The binder covered a surface made mostly of β-strands on a bacterial DUF4258 domain-containing protein, where aromatic rings and isoleucines lay among charged side chains.

Target sequence: MKIQYSKHALAKIEERKIDKTLIERVLINAELTFYDIVNRTFVGISKVKIQEFETNLVVVYTKSEENFKIVTVYPCKNIEKEIKAKEKNRWIRI

The starting design, a 66-residue helical minibinder: NSEEDRRLIRRFIGLVIAFFWNKDLERRKRLLREMKEVMKKIKDPERRRDLEKFIRYLERELREQQ

Folding the sequences together gives this model.
């Protein structure tokens, strides 16, 4: 498995002190997976712990064969609200 | 979430990736047929409906290609 990070994703990782191993876990076995029909990206979501706080990690990525490209990542406290908002016009669950 | 359903969903995602990678119309039609076969094997009815919705989205994309 080969993972590349965009400049934006690297900045978010550093800003939020996200452990890359958490991102890798989401890519391998996300609790929820969506496809974003606006960005044409996959969205993986799993509950994680960051700096002692439980949250949901959202990983936005593209994939070809065995290569992942991480477009962005962000922690999301209220994942139910995020999903409800994004399912209206752009996220389709797979 | 049975282990078999999780395996089938991973297979479905692989077919989706192949669909977006291949621009050939006949190949895309074959991939959609394979997606439908995987969807039919899913035991959880809510997950089957999710996959069906995504297949409908891909069918609209394919019609725009034609």

Binder helix 1 lay across target Thr33, Tyr35, Phe42 and Lys63, while helix 3 ran from target Ile92, Arg93 and Ile94 toward Ile37 and Arg40. Every structure and effect on binding described here came from computation, and none was measured.

## Round 1: positions 17, 20 and 53

The binder received asparagine in place of Ile17, isoleucine in place of Phe20 and tyrosine in place of Lys53. Ile17 had touched target Phe42 and Lys63, Phe20 target Tyr35, and Lys53 target Ile92. The variant ranked far lower than the start, and no reliable pose emerged. Lost hydrophobic packing was a plausible cause, though no single edit could be blamed.

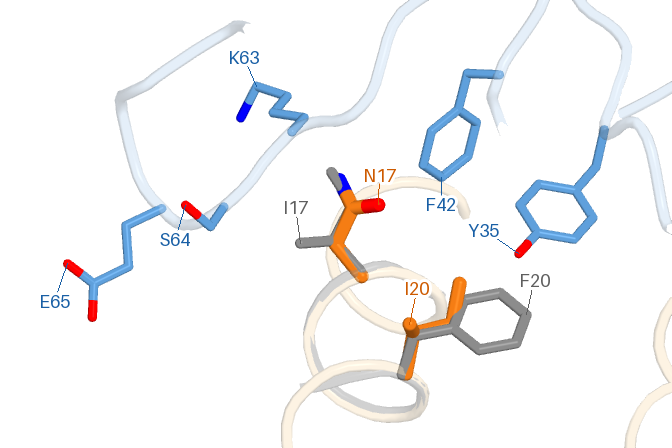
Asn17 and Ile20 (orange) in place of Ile17 and Phe20 (gray), laid onto the earlier pose beside target Tyr35, Phe42 and Lys63 (blue). Here and below, any dashes link polar atoms that lie close in one sampled model; the text goes by what most predictions agree on, which may be fewer bonds.

## Round 2: position 12

Methionine went in place of Phe12, a helix 1 residue that grazed target Ile94. The edit was computed to be unfavorable. Methionine made the same marginal contact, so the contacts left the drop unexplained.

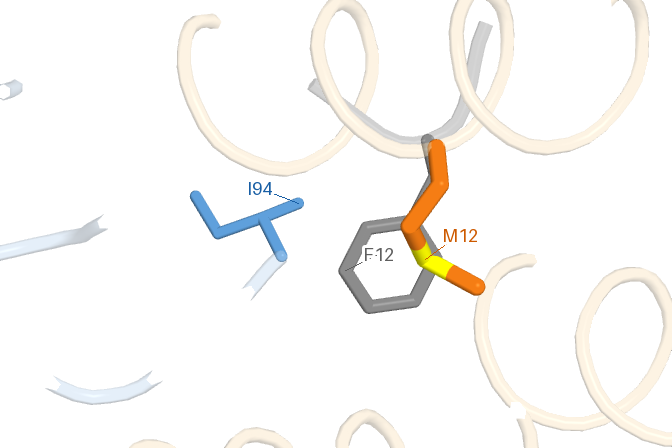
Methionine in place of Phe12, near target Ile94.

## Round 3: position 57

Phenylalanine was tried in place of Tyr57, which rested on target Tyr35, Ile37 and Ile92 from helix 3. This gave a poorer predicted binder. All three contacts survived, suggesting that the hydroxyl mattered, although it had no evident hydrogen-bond partner on the target.

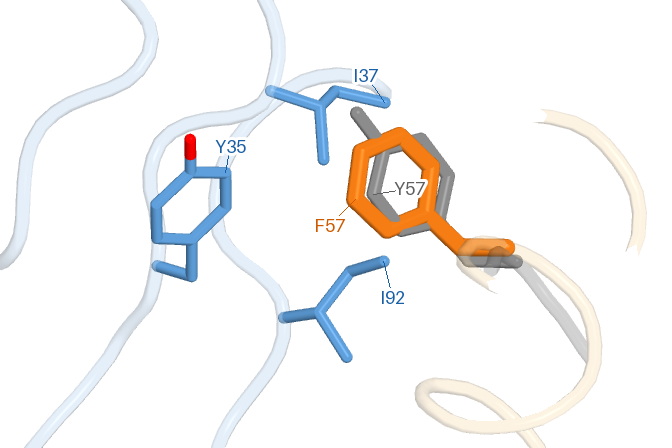
Phenylalanine in place of Tyr57, with target Tyr35, Ile37 and Ile92.

## Round 4: position 54

Helix 3 took tyrosine in place of Phe54, whose ring sat against target Tyr35, Ile92 and Ile94. The design ranked lower. In an altered pose, the tyrosine touched target Ile37 and Ile92 and hydrogen-bonded to the target backbone at Glu87 and Trp91. Its hydroxyl may have been ill suited to the original nonpolar site.

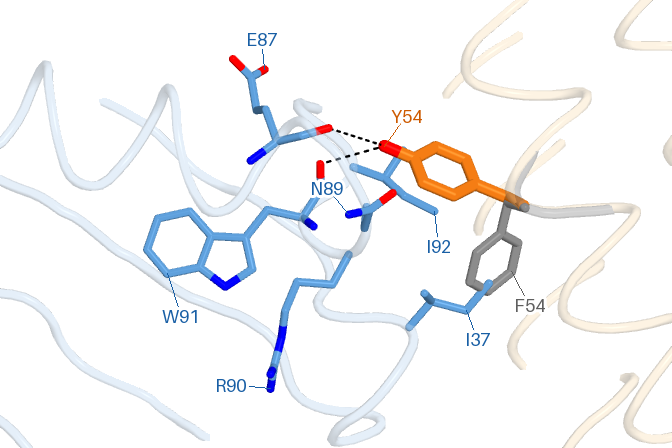
Tyrosine in place of Phe54, with the old binder laid onto the new pose near target Ile37, Glu87, Trp91 and Ile92.

## Round 5: position 16

Next came phenylalanine in place of Val16, which met target Phe42 from helix 1. By the model, this variant was far less likely to bind. It could not be placed with confidence, probably because the site lacked room for a ring.

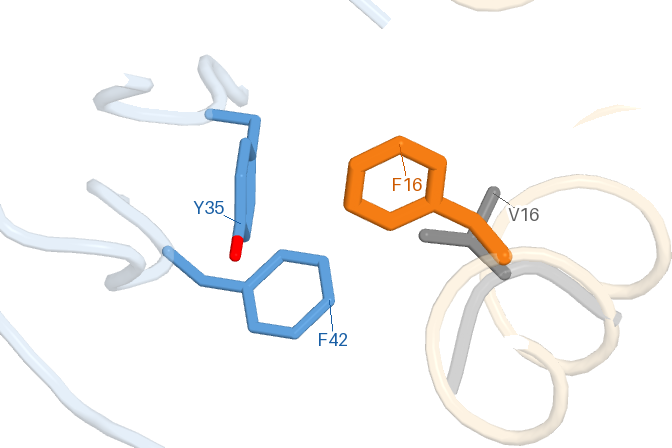
Phenylalanine in place of Val16, laid onto the earlier pose by target Tyr35 and Phe42.

## Round 6: position 61

Lysine went in place of Glu61, the helix 3 residue salt-bridged to target Arg40. The edit was computed to be highly unfavorable, and the binding mode became uncertain. Reversing the charge presumably turned attraction into repulsion.

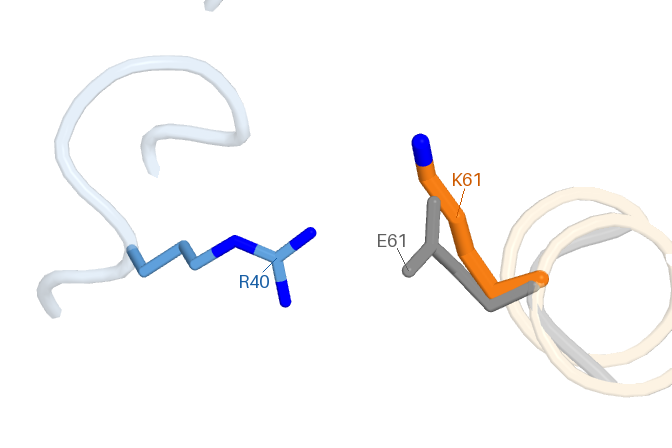
Lysine in place of Glu61, laid onto the earlier pose by target Arg40.

## Round 7: position 17

Threonine was tried in place of Ile17, which leaned on target Phe42 and Lys63. The result was expected to be a weaker binder. Threonine kept only the Lys63 contact. Binder Ile13 now reached target Phe42 and binder Asp50 formed a salt bridge with target Arg93, but these gains apparently did not offset the smaller side chain's lost packing.

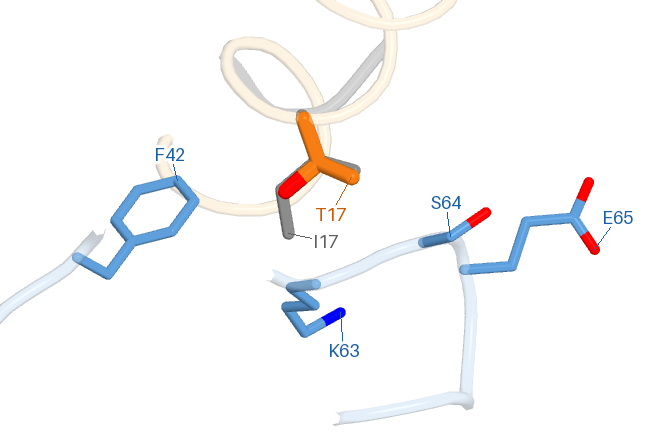
Threonine in place of Ile17, with target Phe42 and Lys63.

## Round 8: positions 16, 21 and 50

This round combined asparagine in place of Val16, histidine in place of Trp21 and alanine in place of Asp50. The originals had touched target Phe42, Ser64 and Arg93, respectively. The combination ranked far lower and yielded no trustworthy pose. A polar amide against the Phe42 ring may have hurt, but that edit was never isolated.

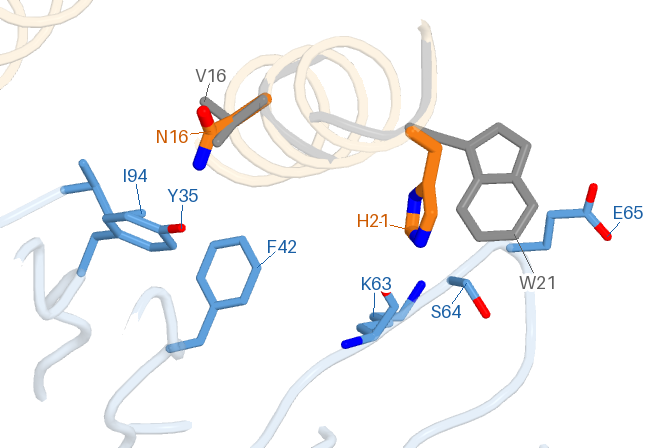
Asn16 and His21 in place of Val16 and Trp21, laid onto the earlier pose near target Phe42 and Ser64.

## Round 9: positions 9, 16 and 61

The edits were valine in place of Ile9, lysine in place of Val16 and alanine in place of Glu61. The old residues had, in turn, brushed target Ile94, rested on Phe42 and paired with Arg40. This made a much poorer predicted binder, with no dependable placement. A charge at a nonpolar contact and the loss of a salt bridge could both have contributed.

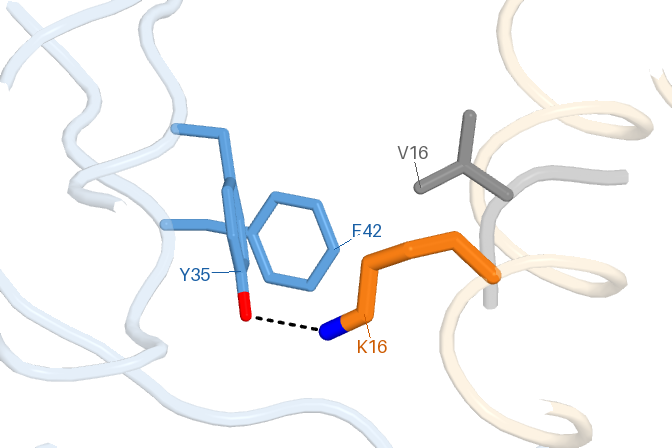
Lysine in place of Val16, with target Tyr35 and Phe42.

## Round 10: position 61

Valine went in place of Glu61, the partner of target Arg40. The design was far less likely to bind, by the model. The pose changed, and valine found no lasting target contact. Since a neutral residue fared badly here, as lysine had, the salt bridge itself seemed important.

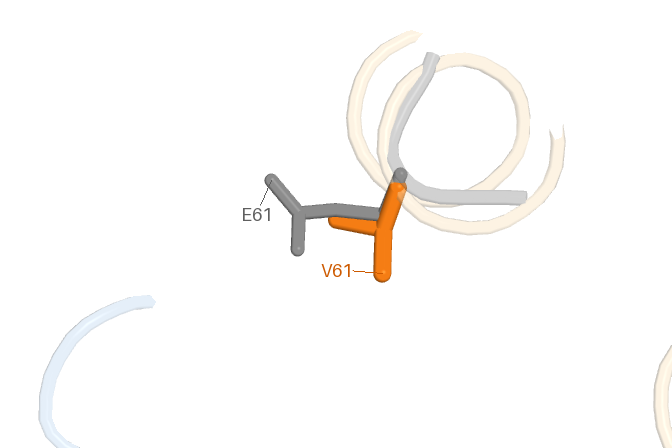
Valine in place of Glu61, with the old binder laid onto the new pose.

## Round 11: position 16

The start, still the best design so far, received alanine in place of Val16, opposite target Phe42. The variant ranked higher, and the edit was carried forward. Alanine still touched Phe42, and binder Phe20 now reached it too. The smaller side chain probably let helix 1 settle more snugly over the ring.

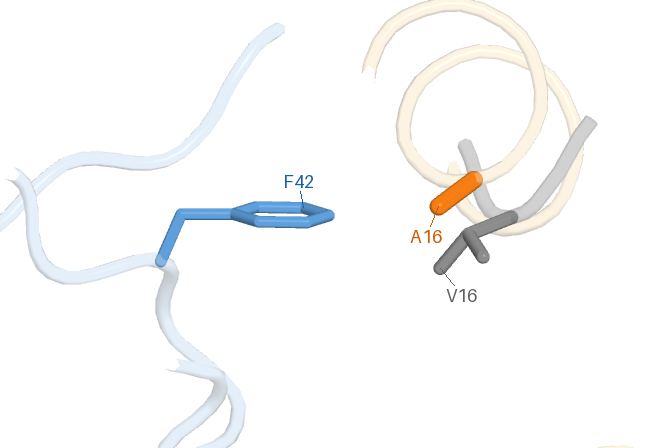
Alanine in place of Val16, beside target Phe42.

## Round 12: position 20

Leucine was tried in place of Phe20, which now spanned target Tyr35 and Phe42. Predicted binding was essentially unchanged, and the edit was not kept. Leucine touched both rings, so an aromatic residue seemed unnecessary, although binder Phe12 lost contact with target Ile94, as did binder Ala16 with target Phe42.

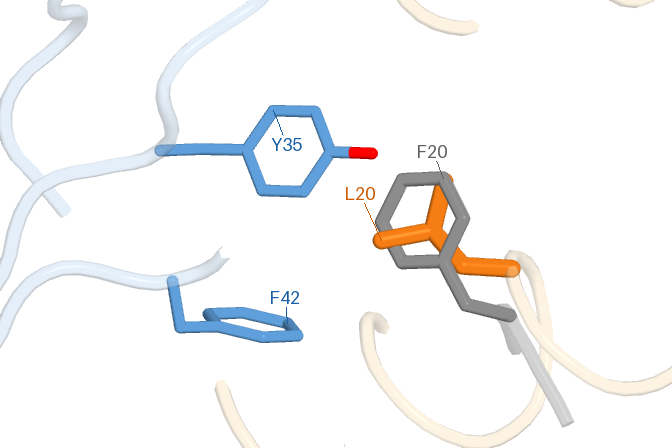
Leucine in place of Phe20, with target Tyr35 and Phe42.

## Round 13: position 20

Methionine then went in place of Phe20, against the same two target rings. This was computed to be favorable, making the Ala16, Met20 variant the best design so far. Methionine held both contacts without the losses seen with leucine. Its flexible, unbranched chain may have fitted the rings more easily.

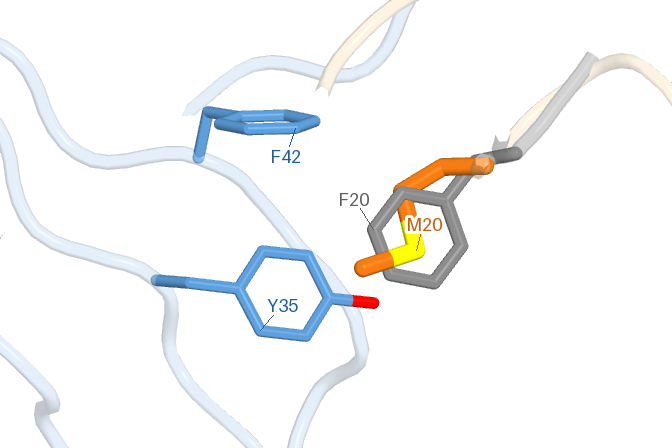
Methionine in place of Phe20, with target Tyr35 and Phe42.

## Round 14: positions 17, 21 and 50

The binder took histidine in place of Ile17, alanine in place of Trp21 and asparagine in place of Asp50. Ile17 had touched target Phe42 and Lys63, Trp21 target Ser64 and Glu65, and Asp50 target Arg93. The result was expected to be a stronger binder, and all three edits were kept.

His17 nestled among target Phe42, Tyr61, Lys63 and Phe68 and hydrogen-bonded to Tyr61. Ala21 met target Lys63, Ser64 and Glu65, while Asn50 stayed on target Arg93. Target Glu65 also gained a hydrogen bond from binder Asn22 and a salt bridge with binder Arg27. Histidine's wider contacts and the removal of a bulky tryptophan may both have helped, but their contributions could not be separated.

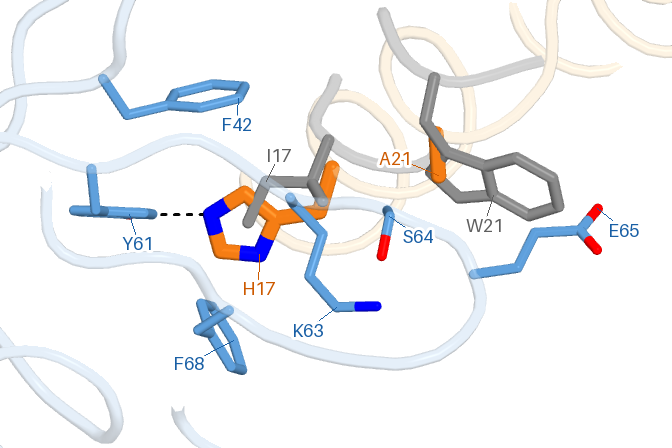
His17 and Ala21 in place of Ile17 and Trp21, with target Phe42, Tyr61, Lys63, Glu65 and Phe68.

## Round 15: position 47

Aspartate went in place of Arg47 on helix 3. The arginine had lain against target Arg93, despite their like charges, and hydrogen-bonded to the backbone of target Ile94. The variant ranked far below the best design so far and had no convincing pose. An opposite charge near Arg93 evidently was not enough to help.

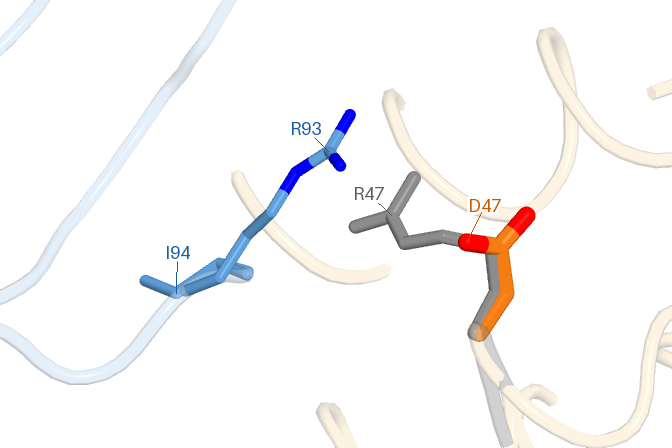
Aspartate in place of Arg47, laid onto the earlier pose by target Arg93 and Ile94.

## Round 16: position 47

Glutamate was tried in place of Arg47, the neighbor of target Arg93 and Ile94. The design ranked about level, and arginine stayed. Glutamate made no persistent target contact, so neither negative charge nor the loss of arginine's contacts explained the previous round. Aspartate's shorter reach or lower helix propensity may have been responsible.

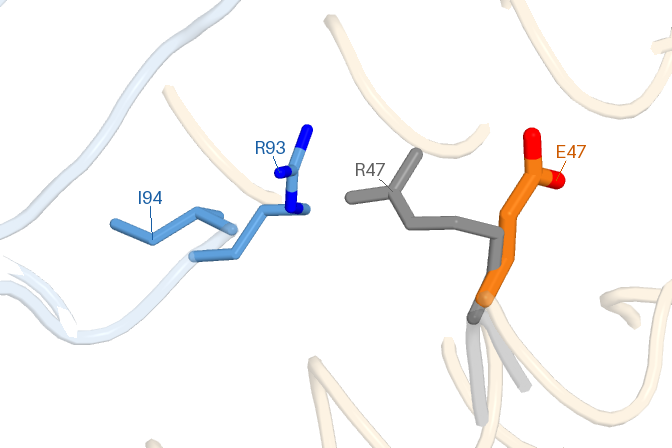
Glutamate in place of Arg47, with target Arg93 and Ile94.

## Round 17: position 27

Helix 2 received histidine in place of Arg27, which had formed a salt bridge with target Glu65. The edit was computed to be roughly neutral and was not adopted. Histidine did not consistently reach the target, suggesting that this bridge added little.

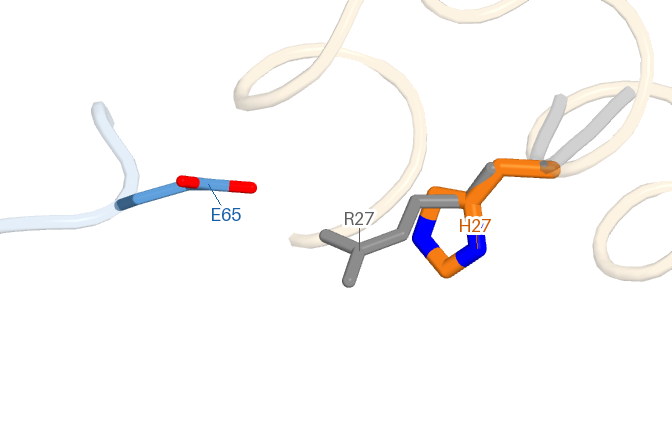
Histidine in place of Arg27, near target Glu65.

## Round 18: positions 20, 21 and 53

This round put phenylalanine in place of Met20, leucine in place of Ala21 and arginine in place of Lys53. Met20 had touched target Tyr35 and Phe42, Ala21 target Lys63 through Glu65, and Lys53 target Ile92. The variant was a poorer predicted binder and was set aside.

Phe20 kept both ring contacts, Leu21 lost target Lys63, and Arg53 only skimmed target Ile92 and Arg93. Binder Arg10 gained a hydrogen bond to target Asn29, but binder Asn22 and Arg27 let go of target Glu65. Leucine's bulk may have held that loop away, and phenylalanine had already ranked below methionine in round 13.

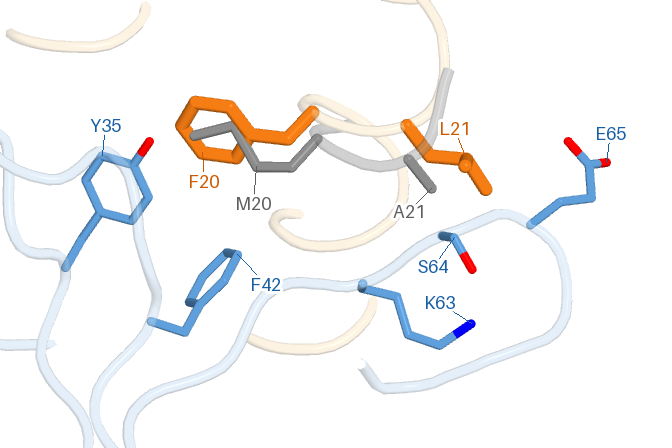
Phe20 and Leu21 in place of Met20 and Ala21, with target Tyr35, Phe42, Ser64 and Glu65.

## What the predictions favored

The best design overall came from round 14: NSEEDRRLIRRFIGLAHAFMANKDLERRKRLLREMKEVMKKIKDPERRRNLEKFIRYLERELREQQ

It carried Ala16, His17, Met20, Ala21 and Asn50, had a confidently modelled interface, and was a far better predicted binder than the start.

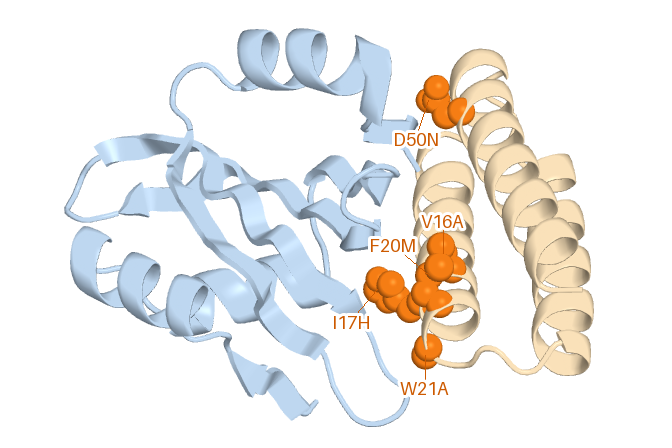
The final complex, with the target pale blue, the binder pale orange and the side chains changed from the start as orange spheres.

On binder helix 1, the predictions favored a small nonpolar residue at 16 against target Phe42 and a flexible methionine at 20 across target Tyr35 and Phe42. They also favored, as a set with Asn50, a histidine at 17 that could both pack and hydrogen-bond to target Tyr61 and an alanine at 21 beside the target's Glu65 loop.

On helix 3, they favored phenylalanine at 54 and tyrosine at 57 over target Tyr35 and the nearby isoleucines, with glutamate at 61 facing target Arg40. The edits to avoid, by the model, were a bulky ring at 16, methionine at 12, threonine at 17, aspartate at 47, adding a hydroxyl at 54 or removing one at 57, and giving up the negative charge at 61.